# Interface mutations in a minibinder against an acylphosphatase-like protein

The target is an acylphosphatase-like domain-containing protein from an unclassified member of the Bacteroidota, and the sequence used may represent a single domain. The site centres on a helix that exposes aromatic and polar side chains, with a strand and loops nearby. The binder is a helical minibinder of 80 residues.

Target sequence: MKKHLNIYIEGELNNTDFNFYSQTGAYKFDIHAVYKNGDSVHVDLEAEGNEEDLNSYVEYLKTGPLRKHINLFRVEEDKFIGIDGFMSLKVHKDEFTFKQKVQNLFKKKLSK

Starting binder sequence: MSLEERLYPRLSKRDKEFLENVFGQKIDEYEEKNDEEAKEYVEKLKSSQSSAKNFIEKDLGKDLAEVFDLQMSALLEKFS

A model of the two together, with the target as the first chain:
């Protein structure tokens, strides 16, 4: 039974190391996710997997190497949308809707 | 046959996806930077390469960590 979590993180996380740790954890726990690096102090993740794996992933993020830079960590459940893989978005607010951004990234994974 | 050529076929599909995503993001980040920022980025990647390899080995496995290390070295050579 797959679930979807919206994860909102505030802190000095605007570097590639947190993205790397987030991706490592996602592959460790079989999590599919969209990682959005917002402004200099926000990271938004959408993460999908079974409930036990999602709980492990959330704990992994909270206790990782950059934990001292996290000021706020908030999680909410949302509708499952079928994220495939781990995707990183560099711009959160623009001309594309959230669904369009996810669909565009999924199209990239179809070429091989 | 190089070490990478021997190890890469042993990786799962998910391991290969991990490598593609990690290095794709590093290439994208490098290409968005001006010359001075790009030099700083390369030095950061060099200085963290060993710890990143160890982190992957601990959580995702030794073969993936070895291929990561080899591909990171090749990428850094291209960035030089």
């Amino acid at each position: 039974m797959k679930k979807h979590l919206n994860i909102y993180i505030e802190g000095e996380l605007n570097n590639t190391d947190f993205n790397f740790y987030s991706q490592t954890g996602a592959y460790k726990f079989d999590i599919h996710a969209v990682y959005k690096n917002g402004d200099s102090v926000h990271v938004d993740l959408e993460a999908e997997g079974n409930e036990e794996d999602l709980n492990s992933y959330v704990e992994y993020l909270k206790t990782g190497p950059l934990r001292k830079h996290i000021n706020l960590f908030r999680v909410e459940e949302d509708k499952f949308i079928g994220i495939d893989g781990f995707m990183s978005l560099k711009v959160h607010k623009d001309e594309f809707t959230f669904k369009q951004k996810v669909q565009n990234l999924f199209k990239k994974k179809l070429s091989k | 046959m190089s070490l990478e050529e021997r190890l890469y076929p042993r990786l799962s599909k998910r391991d290969k996806e991990f490598l593609e995503n990690v290095f794709g993001q590093k290439i994208d980040e490098y290409e968005e930077k001006n010359d001075e920022e790009a030099k700083e980025y390369v030095e950061k990647l060099k200085s963290s390469q060993s710890s990143a390899k160890n982190f992957i080995e601990k959580d995702l496995g030794k073969d993936l960590a070895e291929v990561f290390d080899l591909q990171m070295s090749a990428l850094l050579e291209k960035f030089s």

All structures and outcomes are computed, and none is measured by experiment. Each mutant is built from and compared with the working design, the best binder so far. Mutated positions always belong to the binder.

## Contacts around target Y27, K28 and S88

With D to S at position 59, the binder is predicted to bind the target less well. D59, in helix 3, forms a salt bridge with target K28 and a hydrogen bond with target Y60. Serine is shorter and uncharged and only grazes target T24 and K28, so the lost polar contacts probably explain the decline. D59 stays.

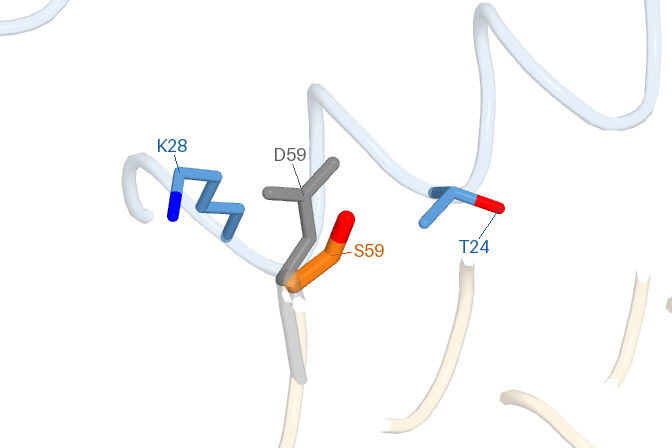
D to S at position 59 near target T24 and K28, with the old binder laid onto the new pose, the old side chain gray, the new one orange and target residues blue. Here and below, any dashes link polar atoms that lie close in one sampled model; the text counts only contacts that most of the models share.

The predicted outcome of Q to D at position 25 is essentially no change in target engagement. Q25, in helix 2, packs against target S88 and hydrogen-bonds to it. The shorter aspartate keeps the bond without the packing, while binder R14 loses its hydrogen bond to the backbone of target Y27. Either polar residue appears to serve, and Q25 is retained.

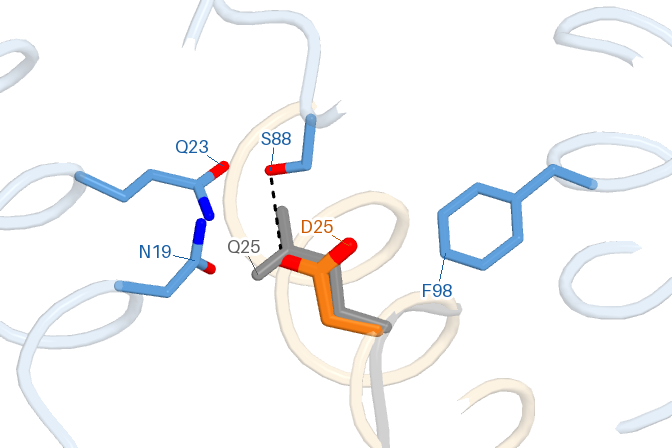
Q to D at position 25 with target N19, Q23, S88 and F98, the old binder laid onto the new pose.

Modelled affinity following I in place of F at position 18 decreases sharply. F18, in helix 2, lies against target Q23, T24 and Y27, and the mutant cannot be placed reliably on the target. Isoleucine is hydrophobic but branched, which suggests that the flat ring matters. The mutation is dropped.

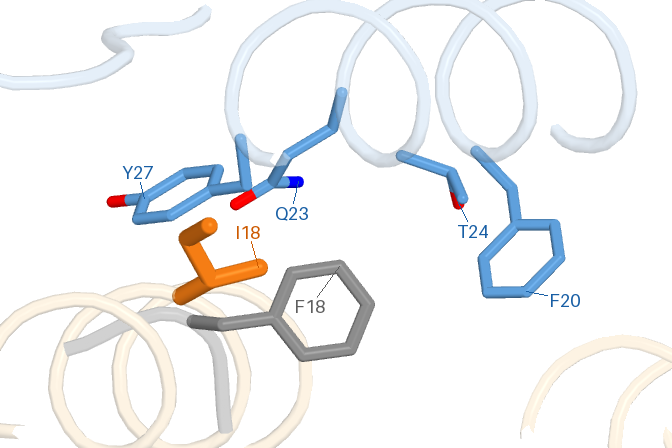
F to I at position 18, laid onto the earlier pose beside target F20, Q23, T24 and Y27.

With L to Y at position 60, the binder is expected to bind far more weakly. L60, in helix 3, fits against target T24, Y27 and K28. No dependable binding mode emerges with tyrosine, whose large, rigid ring may not fit this space. The working design keeps leucine.

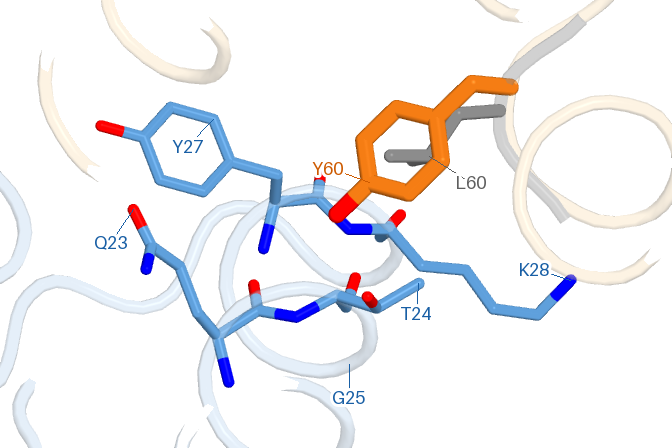
L to Y at position 60, laid onto the earlier pose beside target Q23, T24, G25, Y27 and K28.

For F to A at position 18, the computed outcome is a large loss of engagement. A methyl group is unlikely to cover the surface that F18 spans across target Q23, T24 and Y27, and the complex again has no well-defined arrangement. F18 remains.

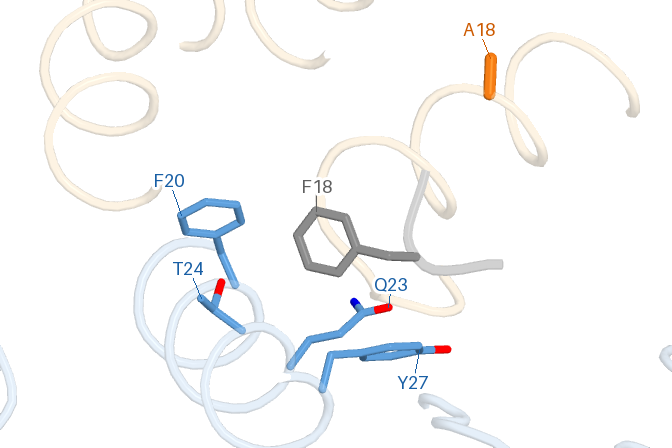
F to A at position 18, laid onto the earlier pose beside target F20, Q23, T24 and Y27.

## Helix 2 and the neighbouring L60

Following F to G at position 23, predicted affinity increases. Binder F23, in helix 2, has no persistent contact with the target, and glycine only brushes target F98. Binder R14 also loses its hydrogen bond to the backbone of target Y27. These contacts do not explain the gain, although removing the ring may make room for the target. G23 enters the working design.

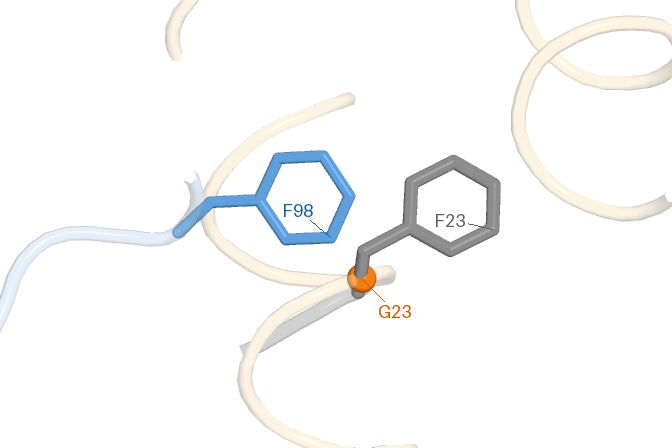
F to G at position 23 near target F98, with the old binder laid onto the new pose.

With L to F at position 60, the binder is modelled as binding much less well. Leucine's packing against target T24, Y27 and K28 gives way to an uncertain placement of the binder. Phenylalanine lacks tyrosine's hydroxyl and also fares badly, so ring size or shape is the likelier problem. L60 is kept.

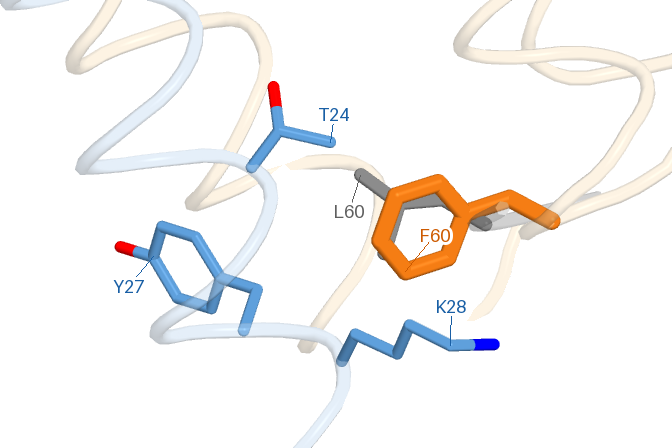
L to F at position 60 with target T24, Y27 and K28.

The joint outcome of R to W at position 14 and F to Q at position 18 is a large predicted loss. In the working design, R14 of helix 2 packs on target Y27, pairs with target D30 and hydrogen-bonds to the backbone of target I31. The mutant lacks both this charge and the F18 ring, and has no reliable pose. The two effects cannot be separated, and neither mutation is kept.

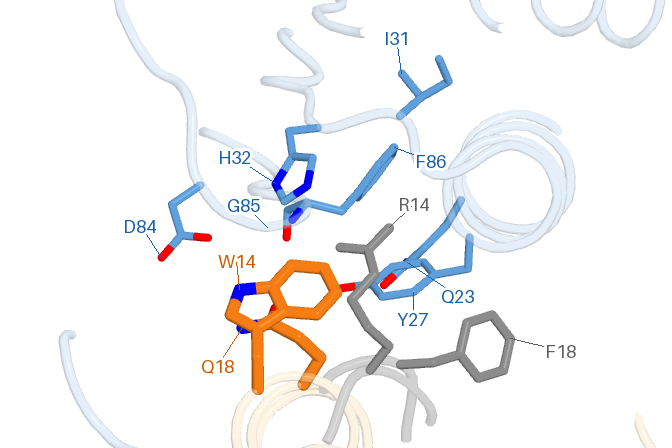
R to W at position 14 and F to Q at position 18, laid onto the earlier pose beside target Q23, Y27, I31, H32, D84, G85 and F86.

Computed affinity following V to A at position 22 increases. V22, in helix 2, packs on target F20, whereas alanine only skims target F20 and Q23. The binder shifts: its L45 meets target F20, its S48 meets target T16, and its F18 backbone hydrogen-bonds to target Q23. Binder N21 gives up hydrogen bonds to target Q23 and the F86 backbone, and binder Q25 loses its bond to target S88. The smaller side chain probably lets helix 3 settle against the target. A22 joins G23 in the working design.

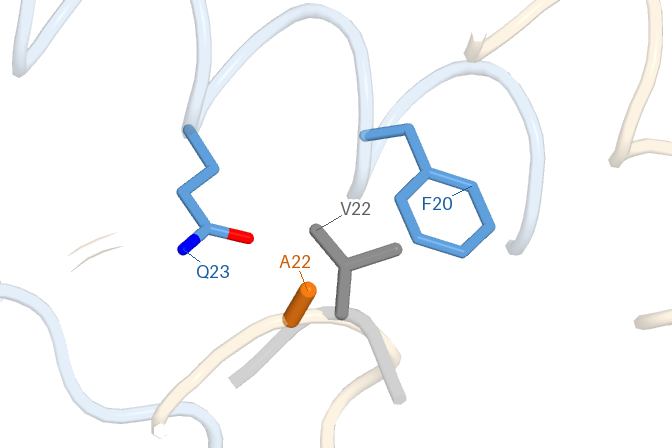
V to A at position 22 with target F20 and Q23.

## Helix 3 and the face it covers

With D to S at position 59 in this new background, the binder is predicted to bind far less well. Serine again loses the salt bridge to target K28 and the hydrogen bond to target Y60. The binder also moves, and despite some new contacts elsewhere, its L45 leaves target F20 and its S48 leaves target T16 and D17. The aspartate seems to help position the whole helix, and it is retained.

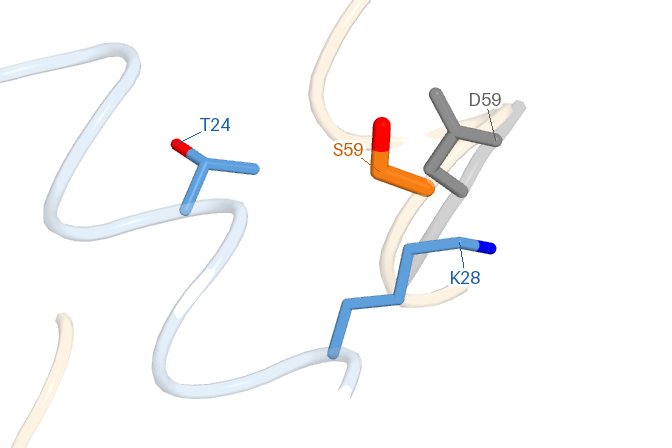
D to S at position 59 near target T24 and K28, with the old binder laid onto the new pose.

The modelled outcome of F to Y at position 55 is a large loss. F55 sits among target F20, Y21, T24 and P65. Tyrosine keeps these contacts and adds packing and a hydrogen bond with target Y60, but the pose shifts, taking binder L45 off target F20 and binder S48 off target T16 and D17. Accommodating the hydroxyl appears to cost more than its bond returns, so F55 stays.

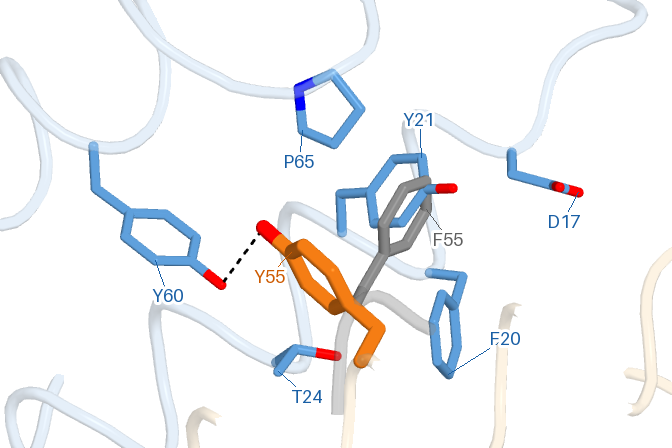
F to Y at position 55 with target D17, F20, Y21, T24, Y60 and P65.

Following A to R at position 52, expected affinity falls steeply. A52 rests on target F20. Arginine still packs there and forms a salt bridge with target D17, yet the binder moves and loses the L45 and S48 packing and the F18 backbone bond to target Q23. The long side chain probably obstructs a close fit. Alanine is kept.

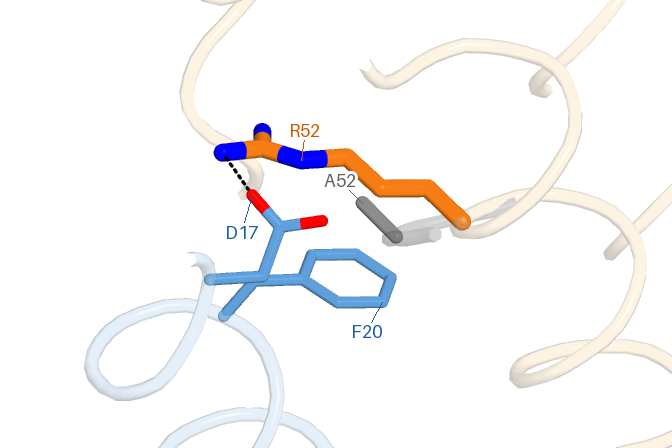
A to R at position 52 with target D17 and F20.

With I to S at position 56, the binder is computed to bind much more weakly. I56 has only a marginal contact with target T24, and serine an equally marginal one with target F20, but the binder adopts a different pose. Direct contacts do not account for the loss; isoleucine may instead support the binder's own helix packing. The mutation is discarded.

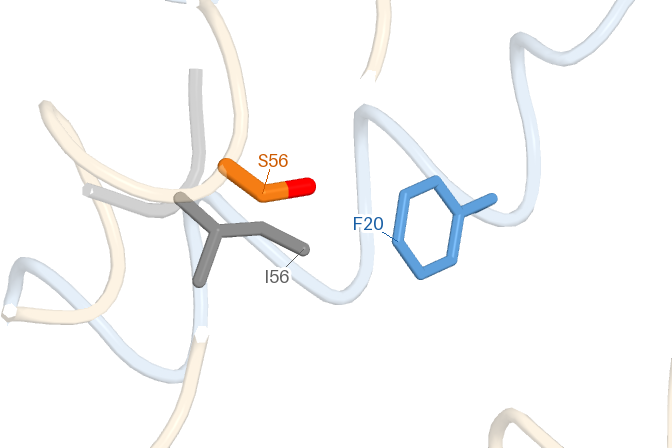
I to S at position 56 near target F20, with the old binder laid onto the new pose.

## Helix 4 and positions in helices 2 and 3

For K to I at position 78, the predicted outcome is a large loss of engagement. K78, in helix 4, makes no lasting target contact, while isoleucine packs on target L105 and F106. The pose shifts, bringing binder I27 against target F98, K101 and V102 but separating binder L45 from target F20 and binder S48 from target T16 and F20. The new hydrophobic patch apparently comes at the expense of the existing one. The working design is unchanged.

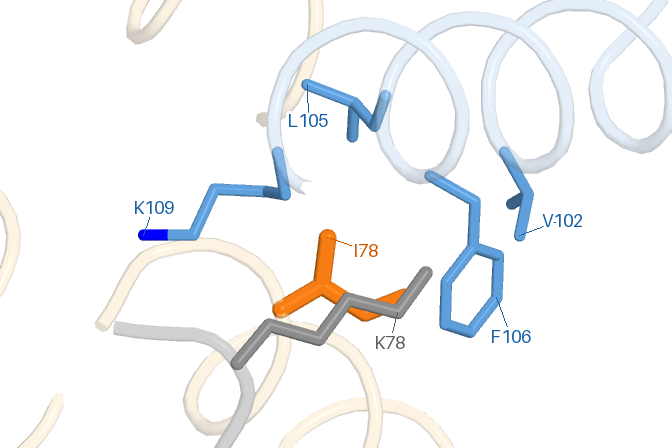
K to I at position 78 with target V102, L105, F106 and K109, the old binder laid onto the new pose.

Modelled affinity following F to E at position 18 decreases greatly. F18 now packs on target Q23 and Y27, and glutamate leaves the binder without a reliable placement. A flexible, charged side chain presumably cannot replace the ring, in line with the other substitutions here. F18 is retained.

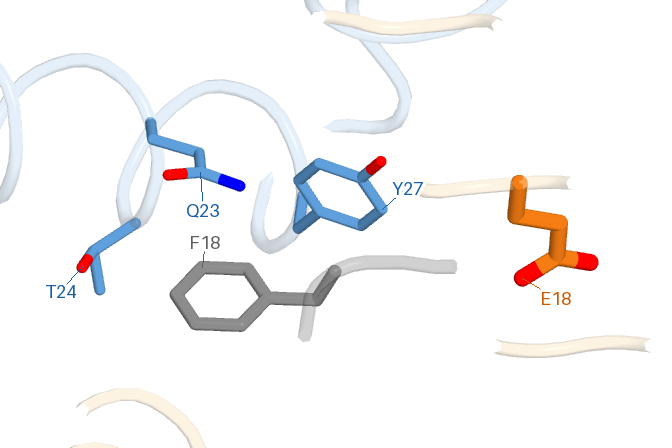
F to E at position 18, laid onto the earlier pose beside target Q23, T24 and Y27.

With A to R at position 52 and K to I at position 78 together, the binder is expected to bind far less well. R52 again pairs with target D17, while I78 only grazes target K109. The shifted binder gains a hydrogen bond from its S51 to target D17, but loses the L45 and S48 packing and the F18 backbone bond, as with R52 alone. Neither mutation is carried forward.

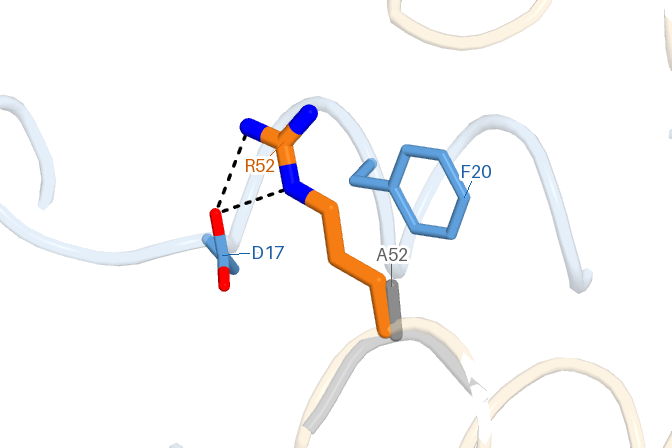
A to R at position 52 in the double mutant, near target D17 and F20, with the old binder laid onto the new pose.

The computed outcome of I to V at position 27 with K to I at position 78 is an improvement. Neither original residue holds a steady target contact. Binder V27, in helix 2, now packs on target F98 and K101, while I78 packs on target L105 and F106 and bonds through its backbone to target K109. As the pose adjusts, binder E20 engages target T97 and F98, and the L45 and S48 contacts survive. Since I78 alone is unfavorable, the smaller valine may allow both patches to fit at once. V27 is not tested alone, so the gain belongs to the pair, and both are kept.

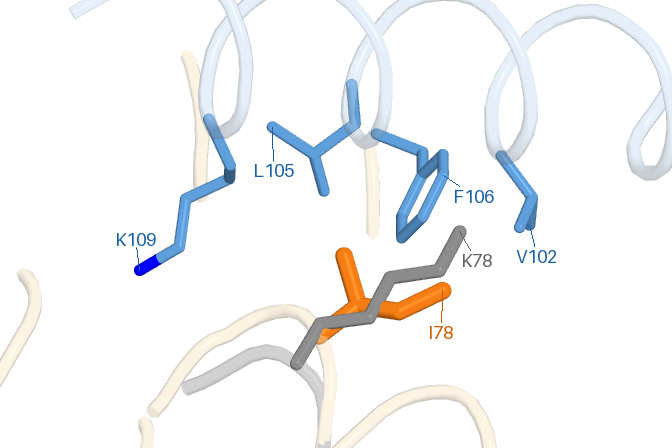
K to I at position 78 in the double mutant, with target V102, L105, F106 and K109 and the old binder laid onto the new pose.

## The resulting interface

The best design carries V to A at position 22, F to G at position 23, I to V at position 27 and K to I at position 78. It is predicted to bind far better than the starting design, and its interface is modelled with confidence.

Final binder sequence: MSLEERLYPRLSKRDKEFLENAGGQKVDEYEEKNDEEAKEYVEKLKSSQSSAKNFIEKDLGKDLAEVFDLQMSALLEIFS

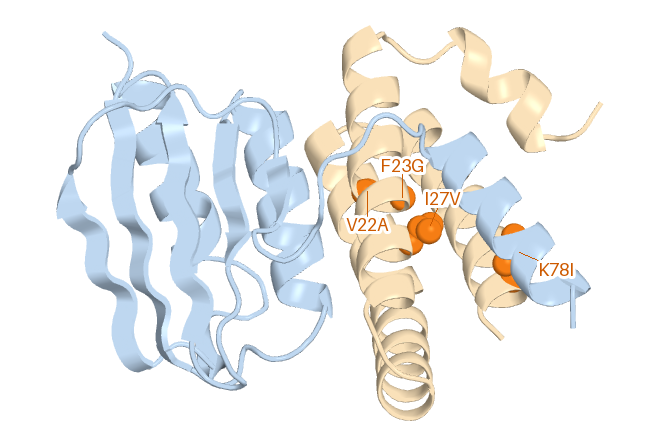
The whole final complex, with the target pale blue, the binder pale orange and side chains that differ from the start as orange spheres.

The predictions favor close packing along the target helix that runs from T16 to K28. On the binder, this calls for phenylalanine at 18 against target Q23 and Y27, phenylalanine at 55 among target F20, Y21, T24 and P65, and leucine at 60 between target T24, Y27 and K28. Aspartate at 59 complements target K28 and Y60. A small residue at 52 and isoleucine at 56 are preferred, while position 25 accepts glutamine or aspartate in the starting background.

The models also favor small side chains at binder positions 22 and 23, and the pairing of V27 with I78 against the target's second hydrophobic patch at F98, L105 and F106. They disfavor replacing the ring at 18, placing a ring at 60, or putting serine at 56 or 59. They also disfavor Y55, R52 and I78 without V27, each of which gains a local contact but pulls binder L45 and S48 away from target F20 and T16.